User: What surface does this minibinder cover on its target, a eukaryotic flagellar associated protein?

The target sequence is MVLLHMKRSELDQFLFETTVASTVDETTRQMAEVHNLRHRIERLKAEGEELAKHGPAKRPDQQGIDRYQEAPVEKGPNYAEDPTGRRTGNACDPEVAKVLVKTLEEAVAVAHKDQVAKKMPLTIKALQEAVDNVRGAVMICYPMGLPEWDPVRLGLEGSEDLAGTSYAADELPADVATLWFAGKQMAPEKKLSDYLGRHEKTKAVVKLQKKGQGAPSREPVVDQETQKAMMAFYYKKQEEQKALAEDEDDAYTNSSWANPKSLKSHFAGVQSVRLPK

The starting binder is SREELRELERKQRLKVLYLGRKLWENQRAKAEVERSGGDSRELRRIERRISSYSRAVRRALAIYRRIQRAQQ

Here is the predicted structure of the unmutated complex.
Amino acid sequence: MVLLHMKRSELDQFLFETTVASTVDETTRQMAEVHNLRHRIERLKAEGEELAKHGPAKRPDQQGIDRYQEAPVEKGPNYAEDPTGRRTGNACDPEVAKVLVKTLEEAVAVAHKDQVAKKMPLTIKALQEAVDNVRGAVMICYPMGLPEWDPVRLGLEGSEDLAGTSYAADELPADVATLWFAGKQMAPEKKLSDYLGRHEKTKAVVKLQKKGQGAPSREPVVDQETQKAMMAFYYKKQEEQKALAEDEDDAYTNSSWANPKSLKSHFAGVQSVRLPK
Amino acid sequence: SREELRELERKQRLKVLYLGRKLWENQRAKAEVERSGGDSRELRRIERRISSYSRAVRRALAIYRRIQRAQQ
């Protein structure tokens, strides 16, 4: 099985395992799905934590502080007011909510870029199982079901409307996804073997991007603190990429590049979440 | 032993999550039958499964909480 290291940035990477006999088109579609599932899980965690704290979302026309309601919602036994006014405050049993929070943490861990340092390929199956576990946890917290407008329900159903949000730029629809190797787009009708050779033990760094964005030649510009972390990471990565190019030696298969400092920034650009200081 | 209790907790949590997924699947199936103007017999069958899974979830959670308390 060939190992593809997808890297859009230092903060957005995963490993994908496939065969060199696969077409570029099939591989690109599968990797785009992995990419989109990773980001969907991040969104599920952000909203799922709010769901665990404050209960189901209010109807959109009733959201906000001091909004008129024709029939006020009775406060449940675990009421916890949402200061943003987005959610009803009727949270589930706190002991049950811990299952949801734990499940969200495990789902993010499955999708996390740390899997690259652990040499763990992501699969659509593993990411879908993580989503299914979140679905199960939500149902045990709110067995009556979530209202159709709830962001967690929309995320679990795959029916989110991301237009106008900071997340829209991160989505990579399969029909516009392209796969790049060595600065050149791989032609969709070709096989991976046409670019990577016939050996199934090949390891390659690739990039996913949308059609029409041009060749991926630069890392994003980042602040000074992140730039310093990137410089340390690039030095270490150059030594490990040299080892990766030398076949299956211990340098790539070890977690020697697992650096907690570079991982702390991983989701800042993806989820539009500012890291607290 | 504490190791045995942790393993029981993990297994029980996975069972709770599985039952939750089954509950979700049946609620989704109910919504689909309702949307299609569907067969009242199929709807009643789905509702019976929802009731059964709801009870199973409650029982599984009660066991999970006992395992958690045993570790305190």

Reply: It covers a mostly helical surface, where target residues V99, A137, M139 and I140 offer nonpolar contacts alongside the polar K102, E106, D132 and N133. The binder's first helix supplies most of the contacts, and its second helix the rest. All structures and effects on binding described here come from computation, not experiment.

User: In your opinion, does L14->M push the binder's affinity up or down?

Reply: Up, by prediction. Neither leucine nor methionine at this first-helix position keeps a lasting contact with the target. The binder settles differently, but the contacts do not explain the gain. M14 joins the parent sequence, the best design so far, on which each new variant is built.

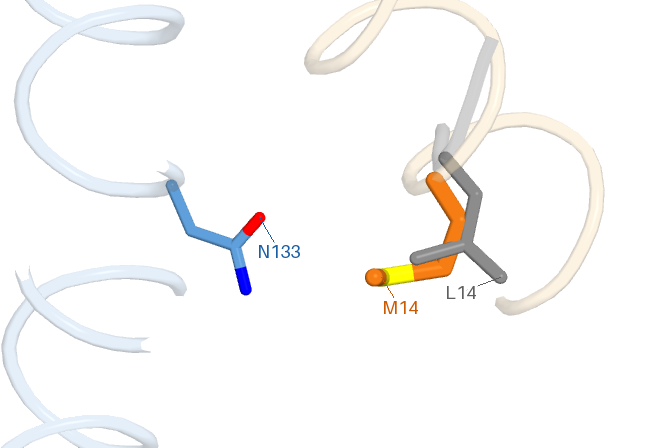
L14->M is shown near target N133, with the old side chain gray, the new one orange and target residues blue. Here and below, any dashes link polar atoms that lie close in one sampled model; the description keeps to bonds found in a majority of the models.

User: Does the G20->I + Q27->W + R65->T variant weaken or strengthen the association?

Reply: It is predicted to weaken it greatly, leaving no reliable bound arrangement. In the parent, binder G20 grazes target G136, M139 and I140, binder Q27 rests on M139 and hydrogen-bonds to the P143 backbone, and binder R65 pairs with D93. Crowding or lost polar contacts could be responsible, but this variant cannot separate them.

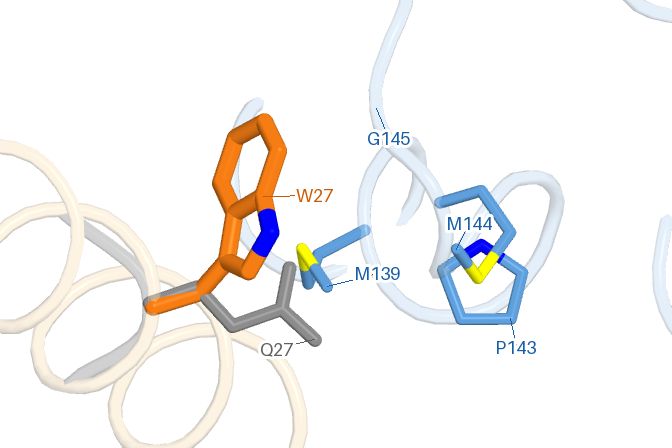
Q27->W is overlaid on the parent pose beside target M139, P143, M144 and G145.

User: With L17->F + R21->K + Y64->I, would the binder hold the target more firmly?

Reply: No, far less firmly in the prediction, which cannot place it with confidence. The parent's L17 lies against target N133 and A137, its R21 against D132, and its second-helix Y64 against V99. Three contacting side chains change shape together, so none can be blamed alone.

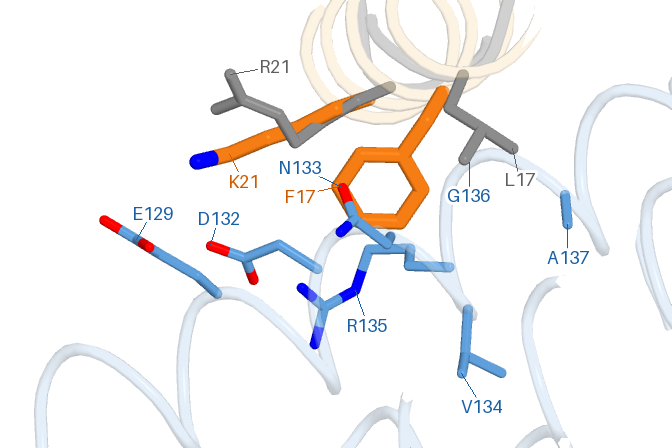
L17->F + R21->K is overlaid on the parent pose near target D132, N133 and A137.

User: Would you expect Q27->Y to move affinity up or down?

Reply: Sharply down, as modelled. Tyrosine still meets target M139, but the hydrogen bond to the backbone of target P143 disappears and the binder shifts. Glutamine's flexible amide probably reaches a partner that the hydroxyl on a rigid ring cannot.

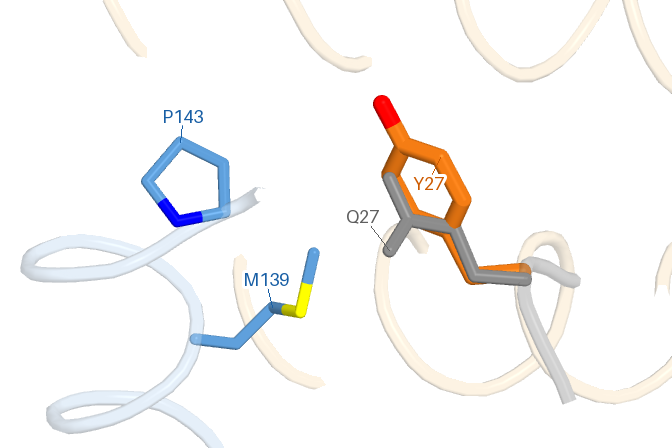
Q27->Y is shown with target M139 and P143.

User: Is the association weaker or stronger with V16->A + L17->E + R65->K?

Reply: Much weaker by computation, with no dependable pose. Alanine offers less surface than the valine touching target I140, glutamate brings charge to where leucine meets target N133 and A137, and lysine shortens the side chain paired with target D93. Lost nonpolar packing is plausible, though no mutation is isolated.

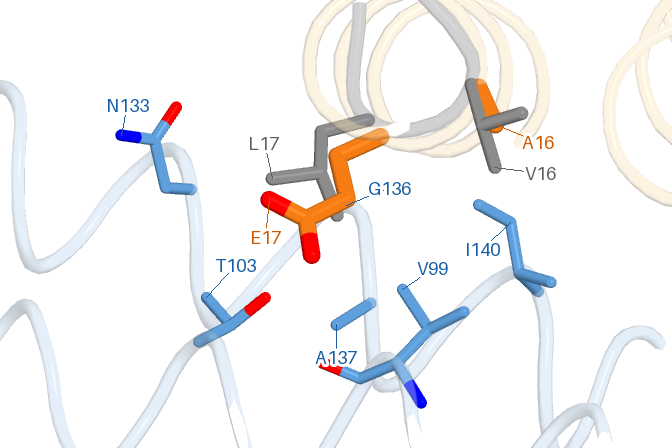
V16->A + L17->E is overlaid on the parent pose near target N133, A137 and I140.

User: Would L17->M alone give a firmer hold?

Reply: No, the predicted hold is far looser, and the binder's placement becomes uncertain. Methionine is hydrophobic too, but unbranched and more flexible. This suggests that the surface at target N133 and A137 suits leucine's particular shape.

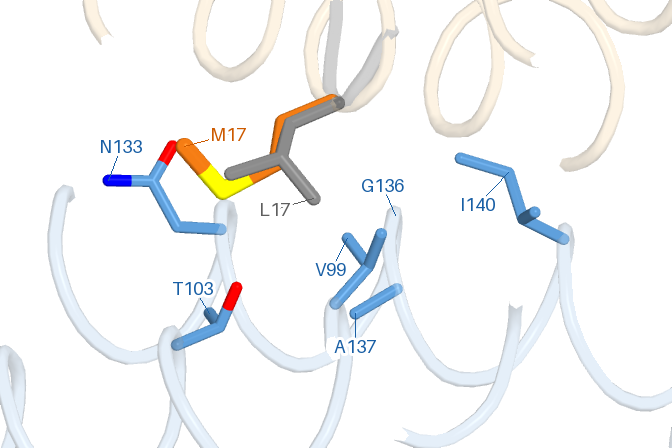
L17->M is overlaid on the parent pose near target T103, N133 and A137.

User: Which way do you think L61->K pushes affinity?

Reply: Far down, according to the prediction. The parent's L61, on the second helix, leans on target I140, whereas the variant finds no convincing pose. Lysine's charged tip is probably a poor neighbour for that nonpolar side chain, and leucine's shape is lost too.

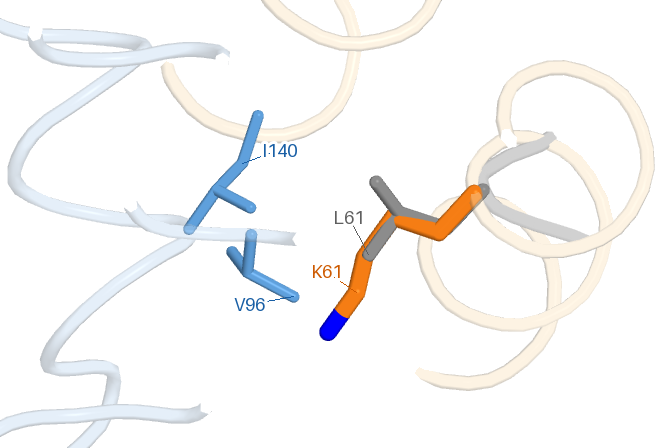
L61->K is overlaid on the parent pose beside target V96 and I140.

User: Does L17->R + G20->Y + W24->D weaken or strengthen binding?

Reply: It severely weakens predicted binding, and no trustworthy complex emerges. Charges replace binder L17, which meets target N133 and A137, and binder W24, which covers target R135 and M139. Meanwhile, a large ring replaces glycine close to target G136. Any of these could disrupt the first helix's fit.

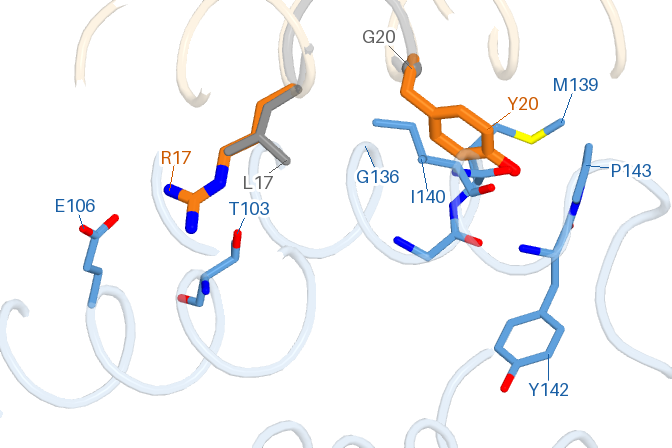
L17->R + G20->Y is overlaid on the parent pose near target T103, G136, M139 and I140.

User: Would a binder carrying R13->H hold on more firmly?

Reply: No, less firmly, as computed. The parent's R13 lies along target V99 and K102 and forms a salt bridge with E106. In a shifted pose, histidine keeps K102 and hydrogen-bonds to target T103, which apparently does not make up for losing the V99 packing and the charge pair.

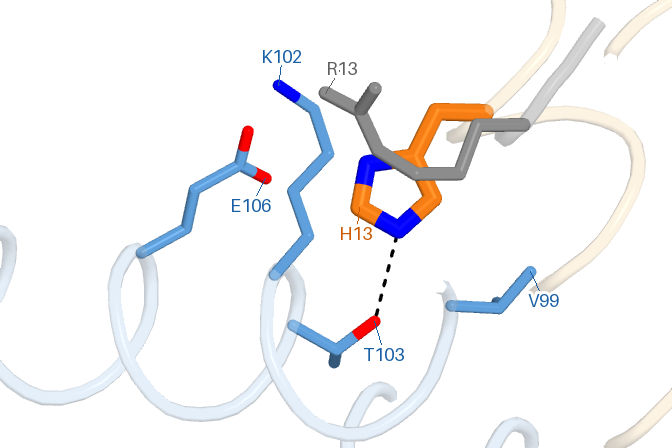
R13->H is shown with target V99, K102, T103 and E106.

User: What is your view of G20->I by itself: affinity up or down?

Reply: Steeply down in the prediction, with no settled pose. Having no side chain, glycine lets the first helix pass close to target G136, M139 and I140. Its light contact probably reflects a gap too narrow for isoleucine. This mutation could alone account for the loss in the earlier variant containing it, though its companions there may also hurt.

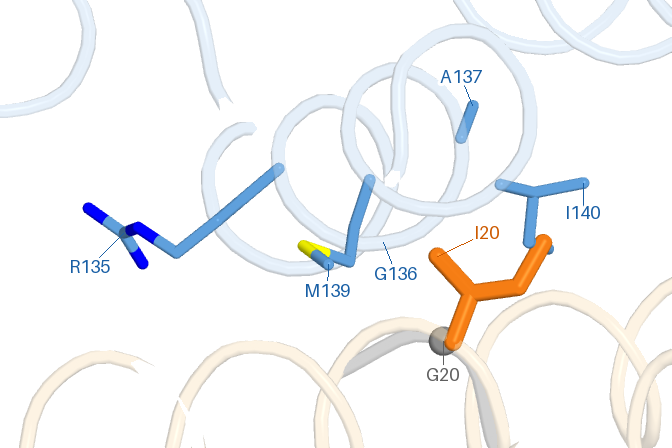
G20->I is overlaid on the parent pose against target G136, M139 and I140.

User: Does K11->R + Y18->N + E34->L make the association weaker or stronger?

Reply: Weaker, as modelled. None of these first-helix positions touches the target consistently, before or after. The pose moves, but direct contacts offer no explanation for the loss.

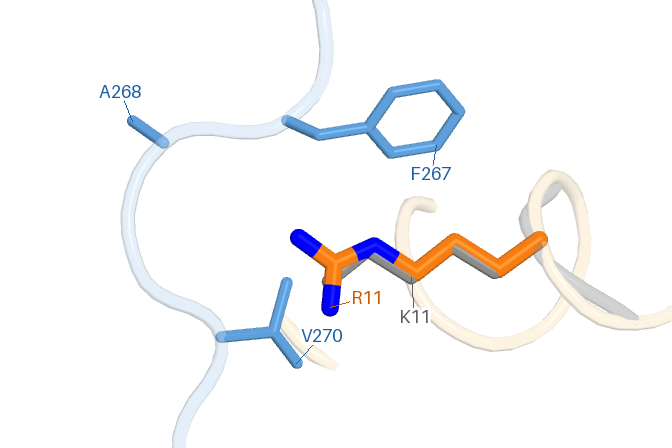
K11->R is shown near target F267, A268 and V270, with the old binder overlaid on the new pose.

User: Would the grip be firmer with L61->I?

Reply: No, it is expected to be far weaker, and the binder has no reliable placement. Isoleucine matches leucine in size and nonpolar character but branches nearer the backbone. Since lysine also fares badly here, leucine's fit against target I140, or its greater ease in a helix, seems to matter.

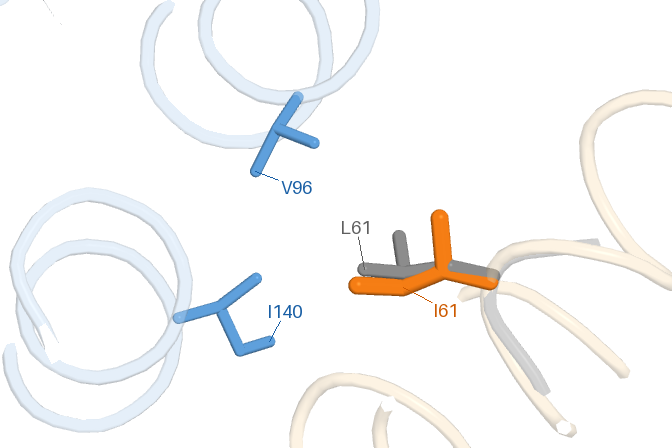
L61->I is shown with target V96 and I140.

User: Do you expect L23->F to raise or lower affinity?

Reply: It lowers predicted affinity a great deal. The parent's L23 sits against target M139, while the variant cannot be positioned with confidence. A broad, rigid ring may not fit where leucine does, although both are hydrophobic.

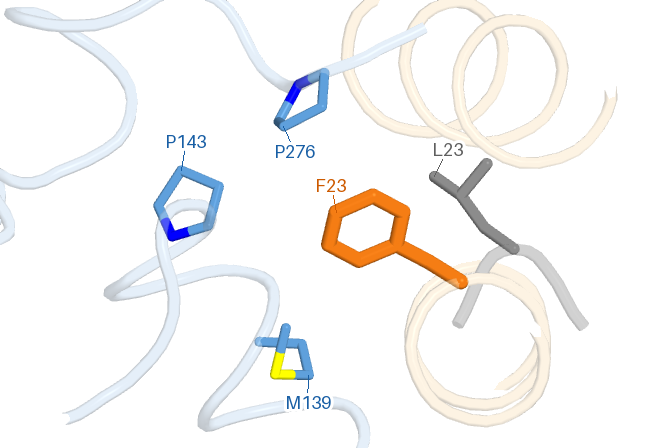
L23->F is shown with target M139, P143 and P276.

User: Does the R13->F variant weaken or strengthen the association?

Reply: It strengthens it, by prediction. Phenylalanine keeps arginine's contacts with target V99 and K102 and adds packing against T103. Position 13 loses its salt bridge to target E106, but the pose adjusts and binder R10 takes over that pairing. A large nonpolar ring seems to suit this patch better than arginine or the smaller, more polar histidine. F13 joins M14 in the parent sequence.

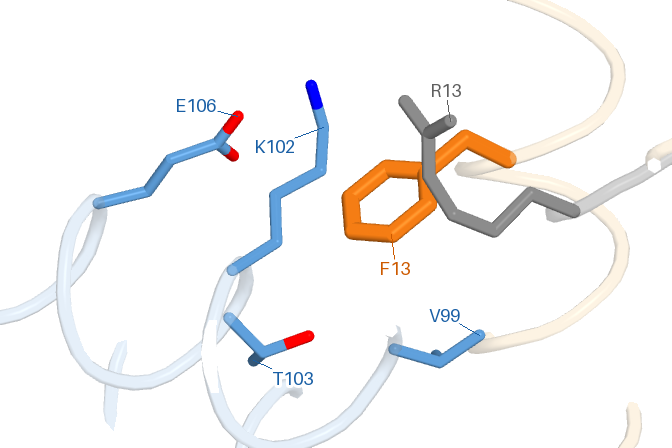
R13->F is shown with target V99, K102, T103 and E106.

User: Given R10->Y + V16->F + Y64->W, would the binder hold more firmly?

Reply: No, far less firmly by computation, with no credible pose. Tyrosine removes binder R10's charge, which sits close to the like-charged target K102 but pairs with E106. Bulk also grows at binder V16, against target I140, and at binder Y64, which now only brushes target V99 and K102. The lost salt bridge and crowding are both possible causes.

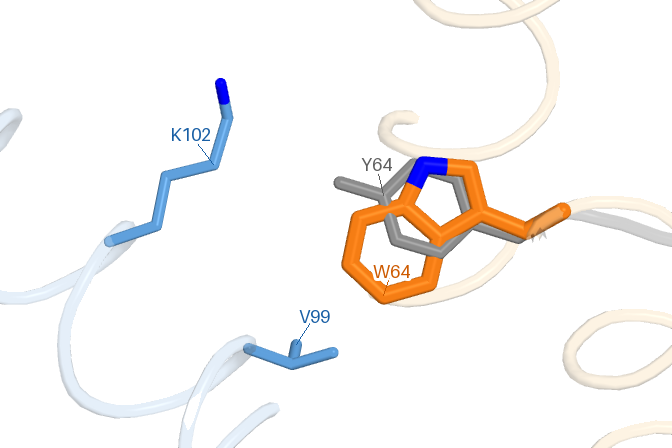
Y64->W is overlaid on the parent pose beside target V99 and K102.

User: In your judgment, does F13->V send affinity up or down?

Reply: A long way down, as predicted, and the bound arrangement becomes uncertain. Valine is nonpolar but probably too short to span target V99, K102 and T103 as phenylalanine does. It is also less favorable in a helix.

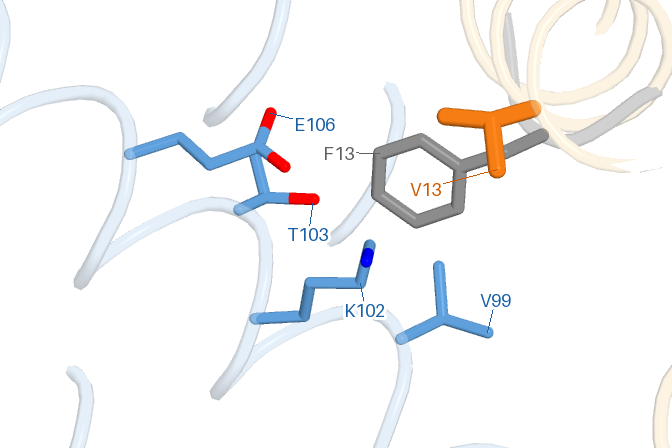
F13->V is overlaid on the parent pose near target V99, K102, T103 and E106.

User: Does R6->E + V16->I + S54->L weaken or strengthen binding?

Reply: It strengthens predicted binding. Binder I16 keeps valine's contact with target I140 using a slightly larger side chain. On the second helix, L54 reaches target P143, whereas serine has no lasting contact. Position 6 has no steady partner in either form. Added nonpolar packing is a plausible cause, but the pose also shifts and no mutation is tested alone. All three enter the parent sequence.

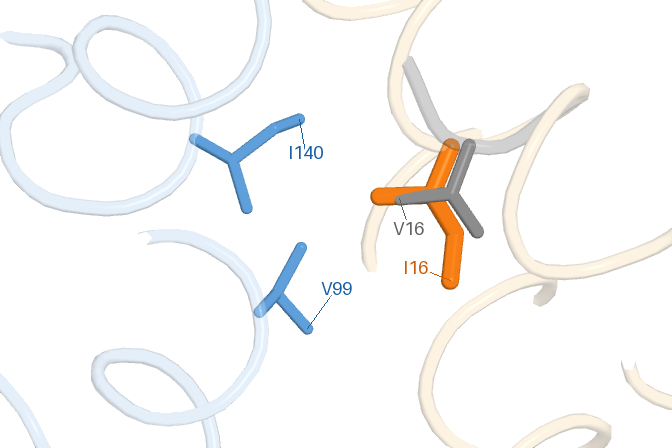
V16->I is shown with target V99 and I140.

User: Which design comes out best overall?

Reply: The one carrying R6->E + R13->F + L14->M + V16->I + S54->L. It is predicted to bind far better than the starting binder, and its interface is modelled with confidence.

Its sequence is SREELEELERKQFMKILYLGRKLWENQRAKAEVERSGGDSRELRRIERRISSYLRAVRRALAIYRRIQRAQQ

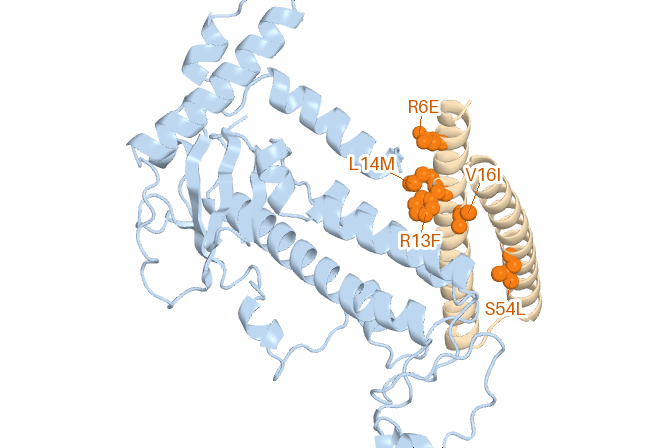
The whole final complex is shown with the target pale blue, the binder pale orange and the side chains that differ from the start as orange spheres.

User: What does this target want from a binder?

Reply: The predictions favor a closely fitted, largely nonpolar face on the first helix. That means phenylalanine at binder position 13 across target V99, K102 and T103, a branched aliphatic residue at 16 against I140, leucine at 17 against T103, N133 and A137, glycine at 20, and leucine at 23 against M139. Binder W24 covers target R135 and M139, though it is never changed alone.

Polar contacts flank this face: binder R10 pairs with target E106, binder R21 hydrogen-bonds to N133, and binder Q27 to the P143 backbone. On the second helix, L54 and V57 meet target P143 and I140, respectively. Leucine is also favored at 61, although it is not among the final design's main contacts.

The predictions argue against bulk at binder position 20, a short or small polar side chain at 13, aromatic rings at 23 or 27, and lysine at 61. They also disfavor the seemingly mild L17->M and L61->I, which suggests that this surface needs the shape of a side chain matched as well as its hydrophobicity.